# Designing a minibinder against a Bacteroidota cupin protein

A lysine on one strand of the target holds out its positive charge among hydrophobic side chains and acidic neighbors. What should a binder set against such a mixed surface? The target is a cupin domain-containing protein from Bacteroidota, possibly one domain of it, and the binder is an 85-residue design with four helices. All structures and binding outcomes here come from computation, and none has been measured.

Target sequence: MTRFALLTATLAVGVGLPSFAQTIPTASPVAKTTPAPGVVFPKGDRAPAQNFTGEVYVYLLVKDDPAFNCVSGNVTFAPGARSNWHTHAAGQILMVTEGLGYYQEKGQPIRLLRKGDVVKALPGVEHWHGASPKQGMTHISLNVNTEKGIVTWGRPVTDQEYNSYK

Starting binder: MTEEEQDEFDEALIALLRKLSPEEREEEHELVKKELEALRKSGALSEAQRVRFHMLRRVQLMKDTFGDDVEAWARQHAEERARRR

Co-folded model of the target and the binder:
């Protein structure tokens, strides 16, 4: 049985990684980027359509560090873009840094999100979030207690659901 | 686990994934999911098991965030390292 975790198991025991140093590509220098005034973190790369509708970009800030037991990312939604419905076993915090967004819990009306807003999606509450139709939105996501699980993805948010904001 | 050790893990993972076909990546992802589920169900974890759990979670995070786009993770890893210099 070939396990994907072979390198992980070797690294976790901290002993002579098999050909690890010889197989690591030399990291190409990436030109230092300085965010434009008013931009806090990089936009990152396009997220796949499986879990999002429209253009969504993610830059991972904290990648589930054992010492901190959390995941954090900078997430940018183009106008009209949004996540699928989803839950977080240990909840999720969103901190809106730019633009105008939508947040909806199942069974509740869409809530408008503005720069400076903080959302606490409680454990197990099914929700989605994204940008408004005409203005993008950027937020920091924070998922804590990731040993309990990070996310369970559901179905896409339909245009009818998305356009239900009053 | 030190930031350098985490960087070494991420670099090894990127190198491995670049060598795998999409079908092989999917097989590895399924194994990661199985092991994460087993660890989550086992109750109290040793420290080594906790480290392994979080490192496998990083593999799952990469897949959940970027799908099969290994180069997105590679670009972000390189950018993060450059910003730390």
């Amino acid at each position: 049985m070939t396990r994907f975790a072979l390198l992980t198991a070797t690294l976790a025991v901290g002993v002579g990684l098999p050909s690890f140093a010889q197989t690591i590509p030399t990291a190409s220098p990436v030109a230092k980027t300085t965010p434009a005034p008013g931009v806090v973190f990089p936009k990152g790369d396009r997220a796949p359509a499986q879990n999002f509708t429209g253009e969504v970009y993610v830059y991972l800030l904290v990648k589930d560090d054992p010492a901190f037991n959390c995941v954090s990312g900078n997430v940018t939604f183009a106008p009209g873009a949004r996540s699928n419905w989803h839950t977080h076993a240990a909840g999720q915090i969103l901190m809106v840094t730019e633009g105008l967004g939508y947040y909806q819990e199942k069974g509740q009306p869409i809530r408008l999100l503005r720069k400076g807003d903080v959302v606490k999606a409680l454990p197990g509450v099914e929700h989605w979030h994204g940008a408004s139709p005409k203005q993008g939105m950027t937020h920091i996501s924070l998922n804590v207690n990731t040993e309990k699980g990070i996310v369970t993805w559901g179905r896409p948010v339909t245009d009818q659901e998305y356009n239900s904001y009053k | 686990m030190t930031e350098e050790e985490q960087d070494e893990f991420d670099e090894a993972l990127i190198a491995l994934l670049r060598k795998l076909s999409p079908e092989e990546r999917e097989e590895e992802h399924e194994l990661v999911k199985k092991e994460l589920e087993a660890l989550r169900k086992s109750g109290a974890l040793s420290e080594a098991q906790r480290v392994r759990f979080h490192m496998l979670r990083r593999v799952q995070l990469m897949k959940d965030t970027f799908g099969d786009d290994v180069e997105a993770w590679a670009r972000q890893h390189a950018e993060e390292r450059a910003r730390r210099r």

That lysine is the target's Lys63, which begins in salt bridges with the binder's Asp10 and Glu80. Binder helix 3 lies across the target's Leu60, Val71 and Glu147, while helix 4 meets its Thr33, Asp45 and Tyr59. Each variant changes the running best and is compared with it.

## 1. Positions 8 and 18

What happens on changing the binder's glutamate 8 to aspartate and arginine 18 to phenylalanine?

Prediction: The variant performs about the same in silico. Neither helix 1 position holds a steady target contact before or after, which probably explains why even trading a charge for a ring matters little. The starting design remains the running best.

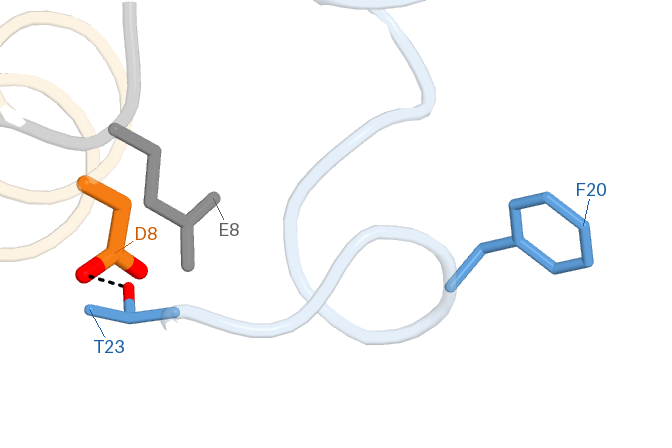
Glutamate 8 to aspartate near target Phe20 and Thr23, with the old side chain gray, the new one orange and target residues blue. Each close-up shows one of several predicted models, with close polar atoms joined by dashes; the description keeps to bonds found in a majority of the models.

## 2. Positions 6 and 79

How about glutamine 6 to leucine, together with glutamate 79 to aspartate?

Prediction: This pair outperforms the running best in silico, and both changes carry forward. On helix 1, Leu6 rests against target Asp65, where glutamine made a hydrogen bond. On helix 4, Asp79 keeps the hydrogen bond to target Thr33 and adds bonds to that residue's backbone and to target Tyr59, while leaving target Pro42. The shorter acid may suit these donors better, though either change could account for the gain.

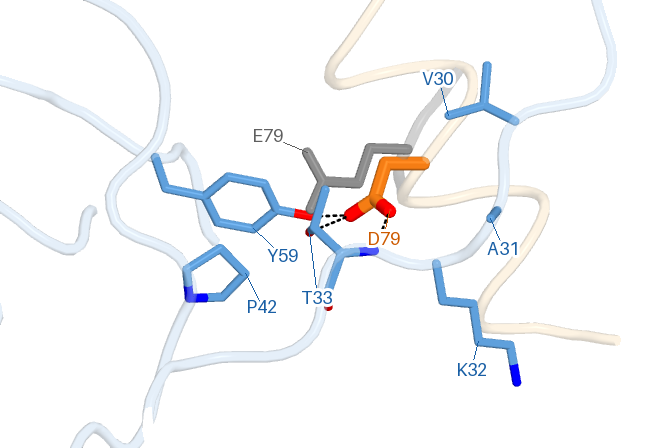
Glutamate 79 to aspartate, with target Thr33, Pro42 and Tyr59.

## 3. Positions 29 and 54

What follows from histidine 29 to glycine and histidine 54 to phenylalanine?

Prediction: In silico the variant outperforms the running best and replaces it. Position 29, on helix 2, has no steady contact either way. On helix 3, His54 hydrogen-bonded to target Asp64 and Glu147; Phe54 gives up those bonds and keeps the packing on target Pro66. The binder shifts, bringing its Leu6 onto that proline too and breaking its Arg50 salt bridge with target Glu147. Proline is a natural partner for an aromatic ring, but the two changes cannot be credited separately.

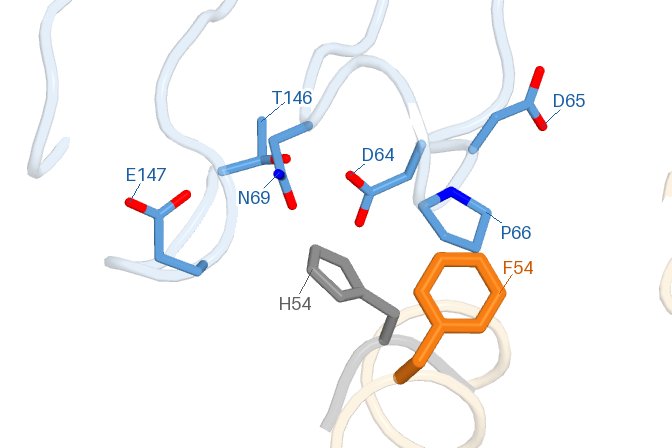
Histidine 54 to phenylalanine, with target Asp64, Pro66, Asn69 and Glu147.

## 4. Positions 65 and 79

Where do threonine 65 to valine and aspartate 79 to arginine lead?

Prediction: They yield a design that underperforms in silico. On helix 3, Val65 lies against target Val58 and Leu60, just as threonine did. Arg79 forms a salt bridge with target Asp45 but abandons the hydrogen bonds to target Thr33 and Tyr59. That exchange is the likelier cost, and the running best stands.

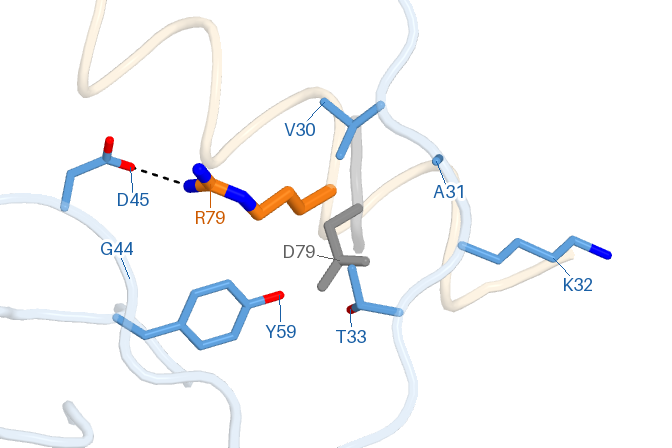
Aspartate 79 to arginine, with target Thr33, Asp45 and Tyr59.

## 5. Position 10

What does aspartate 10 to threonine do on its own?

Prediction: The variant underperforms by a wide margin in silico and is dropped. Asp10 tied helix 1 to target Lys63 through a salt bridge, which neutral threonine cannot form. The binder no longer settles into a reliable position, suggesting that this charge pair helps anchor it.

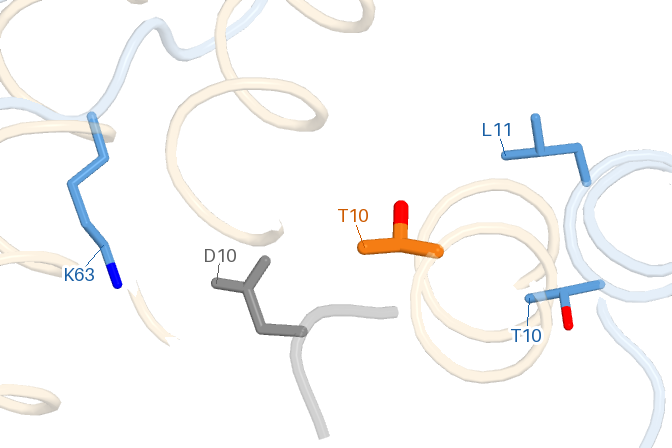
Aspartate 10 to threonine, overlaid on the earlier design's pose, with target Thr10, Leu11 and Lys63.

## 6. Position 80

And glutamate 80 to histidine?

Prediction: Histidine outperforms glutamate in silico, giving a new running best. Glu80, on helix 4, had a salt bridge with target Lys63. His80 instead nestles against the target's Tyr59, Leu60 and Lys63, hydrogen-bonding to the tyrosine and to the leucine's backbone. A polar ring that both packs and bonds seems worth more here than another acid beside the lysine.

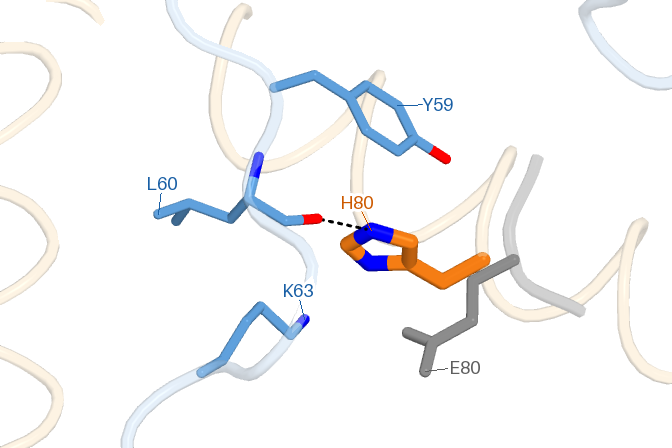
Glutamate 80 to histidine, with target Tyr59, Leu60 and Lys63.

## 7. Positions 20 and 58

How does the binder fare with leucine 20 to methionine and arginine 58 to leucine?

Prediction: It underperforms heavily in silico, so neither change stays. No trustworthy arrangement of the complex emerges. Leu20, in a loop, had no steady target contact. Arg58, on helix 3, lay along target Lys63 and hydrogen-bonded to its backbone despite their like charges. Leucine's side chain cannot make that bond, a plausible cause, although the methionine may contribute.

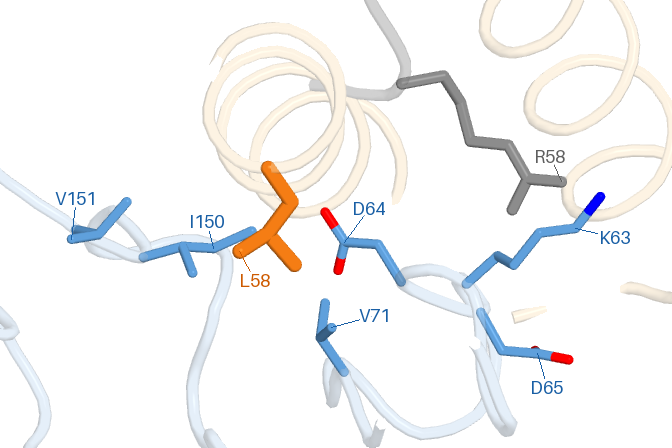
Arginine 58 to leucine, overlaid on the earlier design's pose, with target Lys63, Asp64 and Val71.

## 8. Positions 76 and 82

What comes of glutamine 76 to arginine plus alanine 82 to arginine?

Prediction: The pair underperforms severely in silico and is set aside. Both sit on helix 4. Gln76 hydrogen-bonded to target Asp45 and to the backbone of target Val58 and Leu60, whereas Arg76 merely leans on target Tyr59. An amide can both donate and accept hydrogen bonds; arginine's longer side chain only donates. Arg82, meanwhile, leaves target Lys32, perhaps repelled, and just grazes target Val30. Both losses may matter.

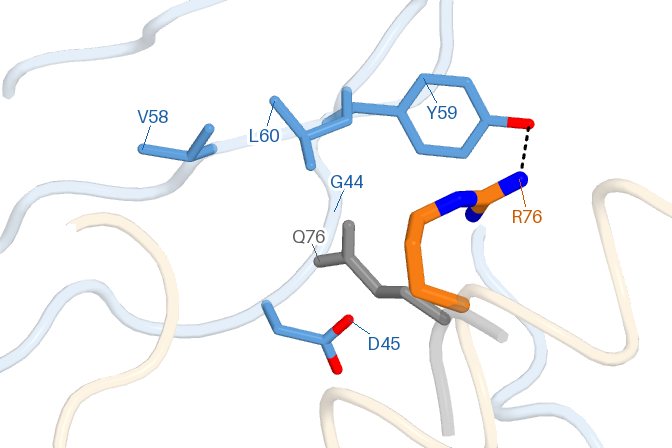
Glutamine 76 to arginine, with target Asp45, Val58, Tyr59 and Leu60.

## 9. Positions 53 and 80

What is the effect of phenylalanine 53 to lysine with histidine 80 to isoleucine?

Prediction: The running best stays, since this variant underperforms it in silico. On helix 3, Phe53 rested on target Glu147; Lys53 bonds to that residue's backbone without forming a salt bridge. Ile80 still touches target Tyr59 and Lys63 but lacks histidine's hydrogen bonds. Either lost ring could be responsible.

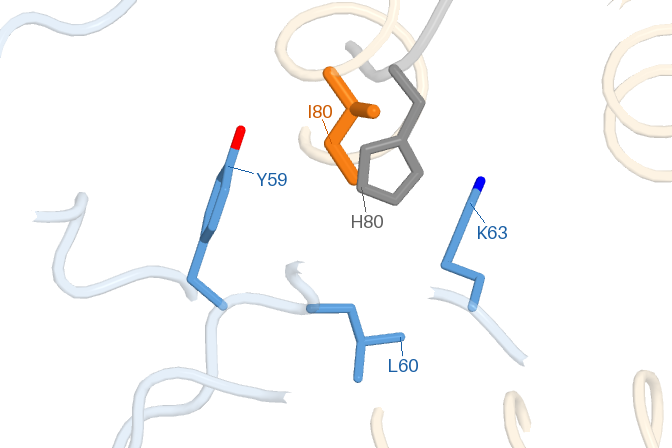
Histidine 80 to isoleucine, with target Tyr59, Leu60 and Lys63.

## 10. Positions 58 and 80

What if histidine 80 to isoleucine comes with arginine 58 to tryptophan?

Prediction: This combination underperforms in silico and is not kept. Trp58 spreads over the target's Leu60, Lys63 and Asp64 but loses arginine's bond to the lysine backbone. Ile80 offers only packing, on target Leu60 and Lys63. Nonpolar contact apparently fails to repay the lost hydrogen bonds, though each position's share is unknown.

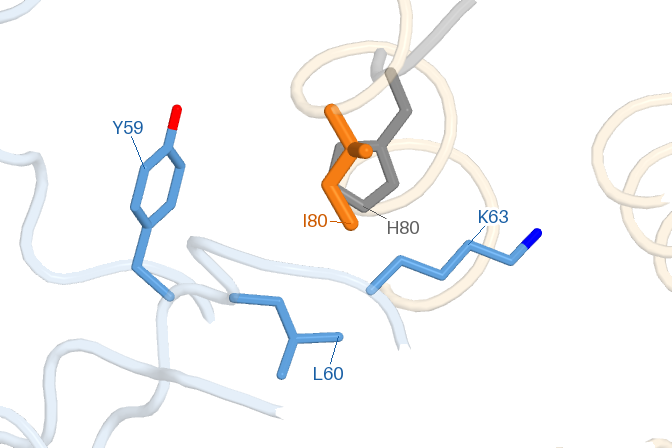
Histidine 80 to isoleucine in this variant, beside target Tyr59, Leu60 and Lys63.

## 11. Positions 6 and 79

What about leucine 6 to methionine and aspartate 79 to proline?

Prediction: In silico this design greatly underperforms the running best, which stands. Met6 keeps the contact with target Pro66 and adds target Asp65. Pro79 loses aspartate's hydrogen bonds to target Thr33 and Tyr59 and scarcely reaches the tyrosine. Proline may also distort helix 4, making it the stronger suspect.

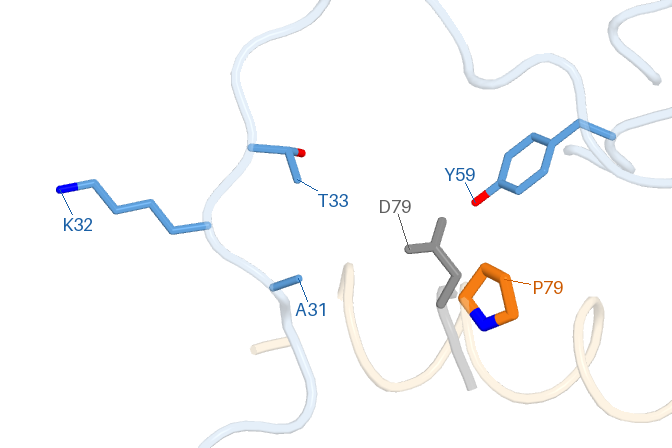
Aspartate 79 to proline, with target Lys32, Thr33 and Tyr59.

## 12. Positions 40 and 57

How do arginine 40 to glutamate and arginine 57 to serine play out?

Prediction: Together they underperform in silico and are discarded. From helix 2, Arg40 bonded to the backbone of target Glu147 and lay against target Lys148; Glu40 only brushes target Gly149. From helix 3, Arg57 made a salt bridge with target Asp64 and hydrogen bonds to target Asn69 and Thr146, all of which short Ser57 loses. This patch appears to suit long, positive donors.

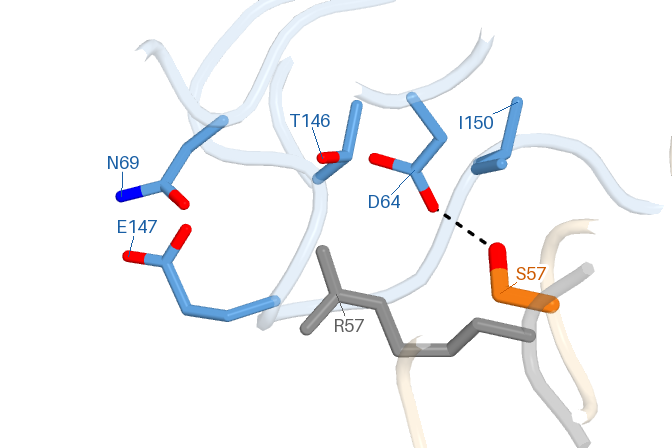
Arginine 57 to serine, with target Asp64, Asn69, Thr146 and Glu147.

## 13. Positions 80 and 82

What results from histidine 80 to leucine and alanine 82 to proline?

Prediction: The result underperforms in silico, leaving the running best in place. Leu80 preserves the packing on target Tyr59, Leu60 and Lys63 but not the hydrogen bonds. Pro82 loses touch with target Lys32 and may disturb the end of helix 4. As with isoleucine, the accompanying change prevents a clean verdict on position 80.

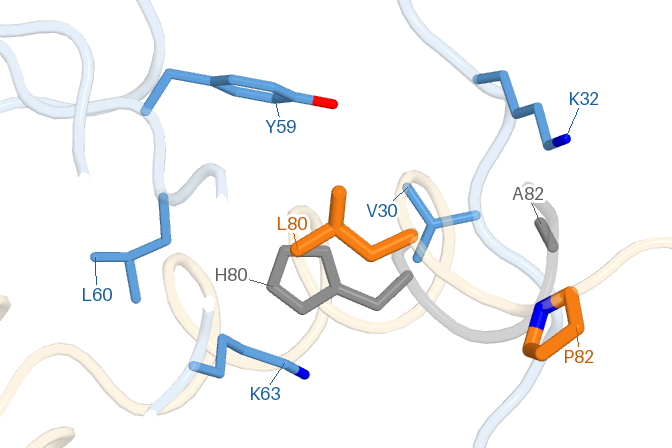
Histidine 80 to leucine and alanine 82 to proline, with target Lys32, Tyr59, Leu60 and Lys63.

## 14. Position 11

What does glutamate 11 to asparagine bring?

Prediction: The two designs are roughly level in silico, and the change is not adopted. Glu11, on helix 1, only skimmed target Ile24, and Asn11 has no steady partner. Unlike its neighbor Asp10, this acid seems dispensable.

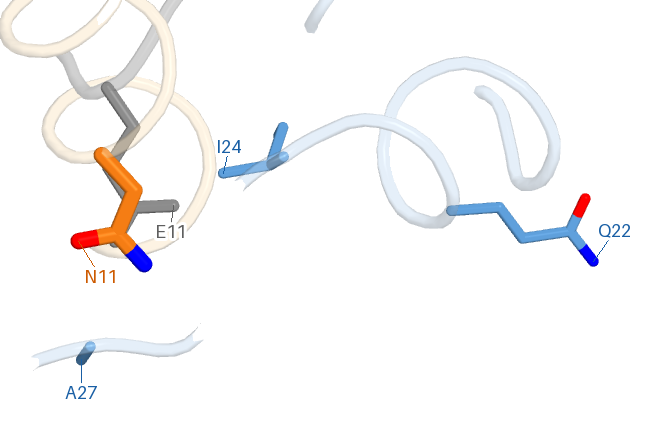
Glutamate 11 to asparagine, with target Gln22, Ile24 and Ala27.

## 15. Position 72

How does alanine 72 to threonine compare?

Prediction: Threonine underperforms in silico, so alanine stays. Both rest on target Asp45 from helix 4. With threonine, the binder's Phe66 leaves that aspartate, and its His80 loses the bond to target Tyr59 and the packing on target Leu60. A branched side chain may crowd the spot or suit the helix less, but the contacts do not settle the cause.

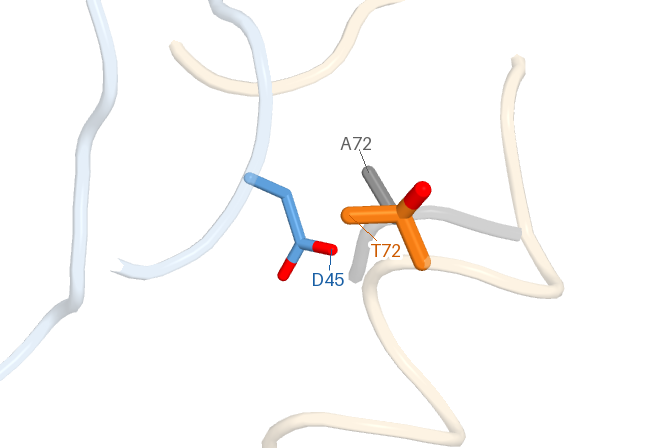
Alanine 72 to threonine, with target Asp45.

## 16. Positions 24 and 82

What happens with glutamate 24 to proline and alanine 82 to phenylalanine?

Prediction: The variant underperforms drastically in silico and is rejected. Its placement on the target becomes uncertain. Glu24 had no steady target contact, but proline could disturb helix 2. Ala82 sat against target Lys32, where a large ring may not fit. Either explanation is possible.

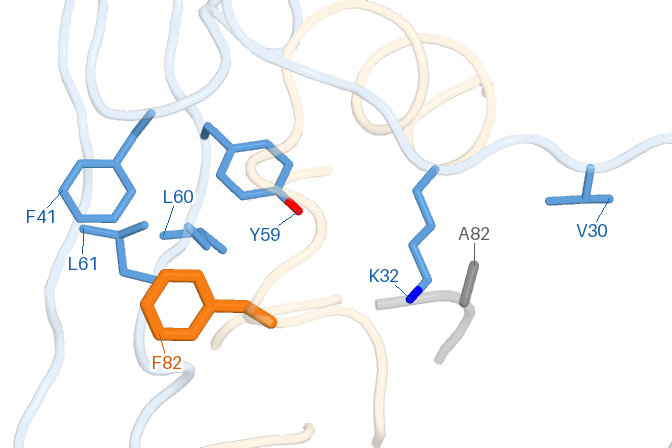
Alanine 82 to phenylalanine, overlaid on the earlier design's pose, with target Val30, Lys32 and Tyr59.

## 17. Position 31

What does leucine 31 to tryptophan do?

Prediction: It neither outperforms nor underperforms in silico, and the running best is unchanged. On helix 2, Trp31 reaches target Phe4, where leucine had no steady contact. The binder's His80 loses its bond to target Tyr59 and its packing on target Leu60. These effects may cancel, or each may simply be small.

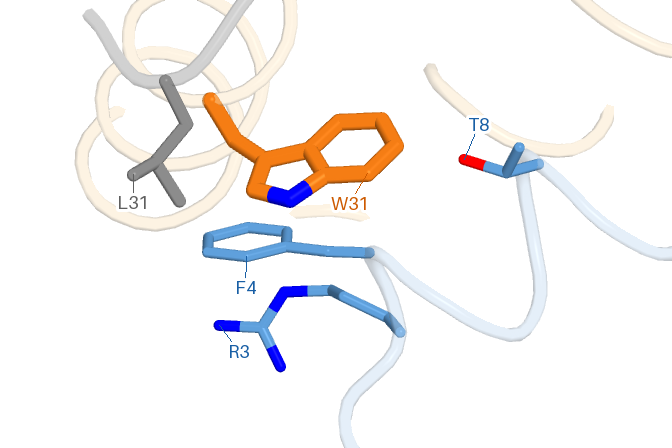
Leucine 31 to tryptophan, with target Arg3, Phe4 and Thr8.

## What the target wants from a binder

The overall best is variant 6, carrying Leu6, Gly29, Phe54, Asp79 and His80. It far outperforms the starting design in silico, and its interface is predicted with confidence.

Final binder: MTEEELDEFDEALIALLRKLSPEEREEEGELVKKELEALRKSGALSEAQRVRFFMLRRVQLMKDTFGDDVEAWARQHADHRARRR

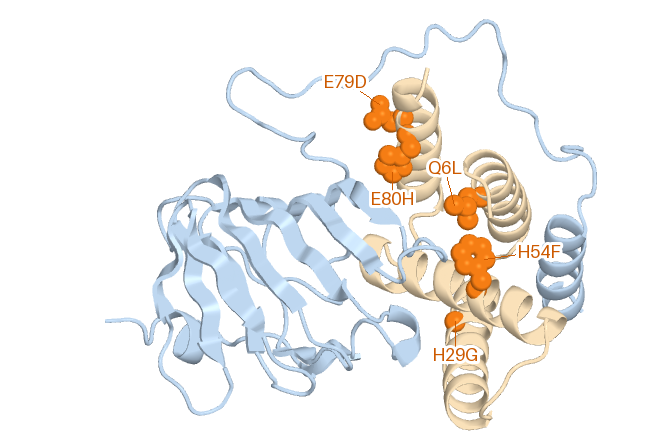
The final complex, with the target pale blue, the binder pale orange and side chains that differ from the start as orange spheres.

Single changes give the clearest guidance. Around target Lys63, the predictions favor an acid at binder position 10 and a polar ring, histidine, at 80. Against target Asp45, they favor small alanine over threonine at 72.

Paired changes point, less firmly, to side chains with the reach and polarity for specific hydrogen bonds: Gln76 and Arg58 for the backbone of the target strand, Asp79 for target Thr33 and Tyr59, and Arg40 and Arg57 for the region around target Glu147. Nonpolar Leu6 and Phe54 cover target Pro66. The binder's Leu61 and Arg75 meet the target's hydrophobic strand residues and Asp45, respectively, but are untested.

Binder positions 8, 11, 18 and 31 tolerate the changes tried, without gain. The predictions argue against prolines in the helices, bulk at position 82, and trading the hydrogen bonds at 58, 76, 79 or 80 for packing or charge alone.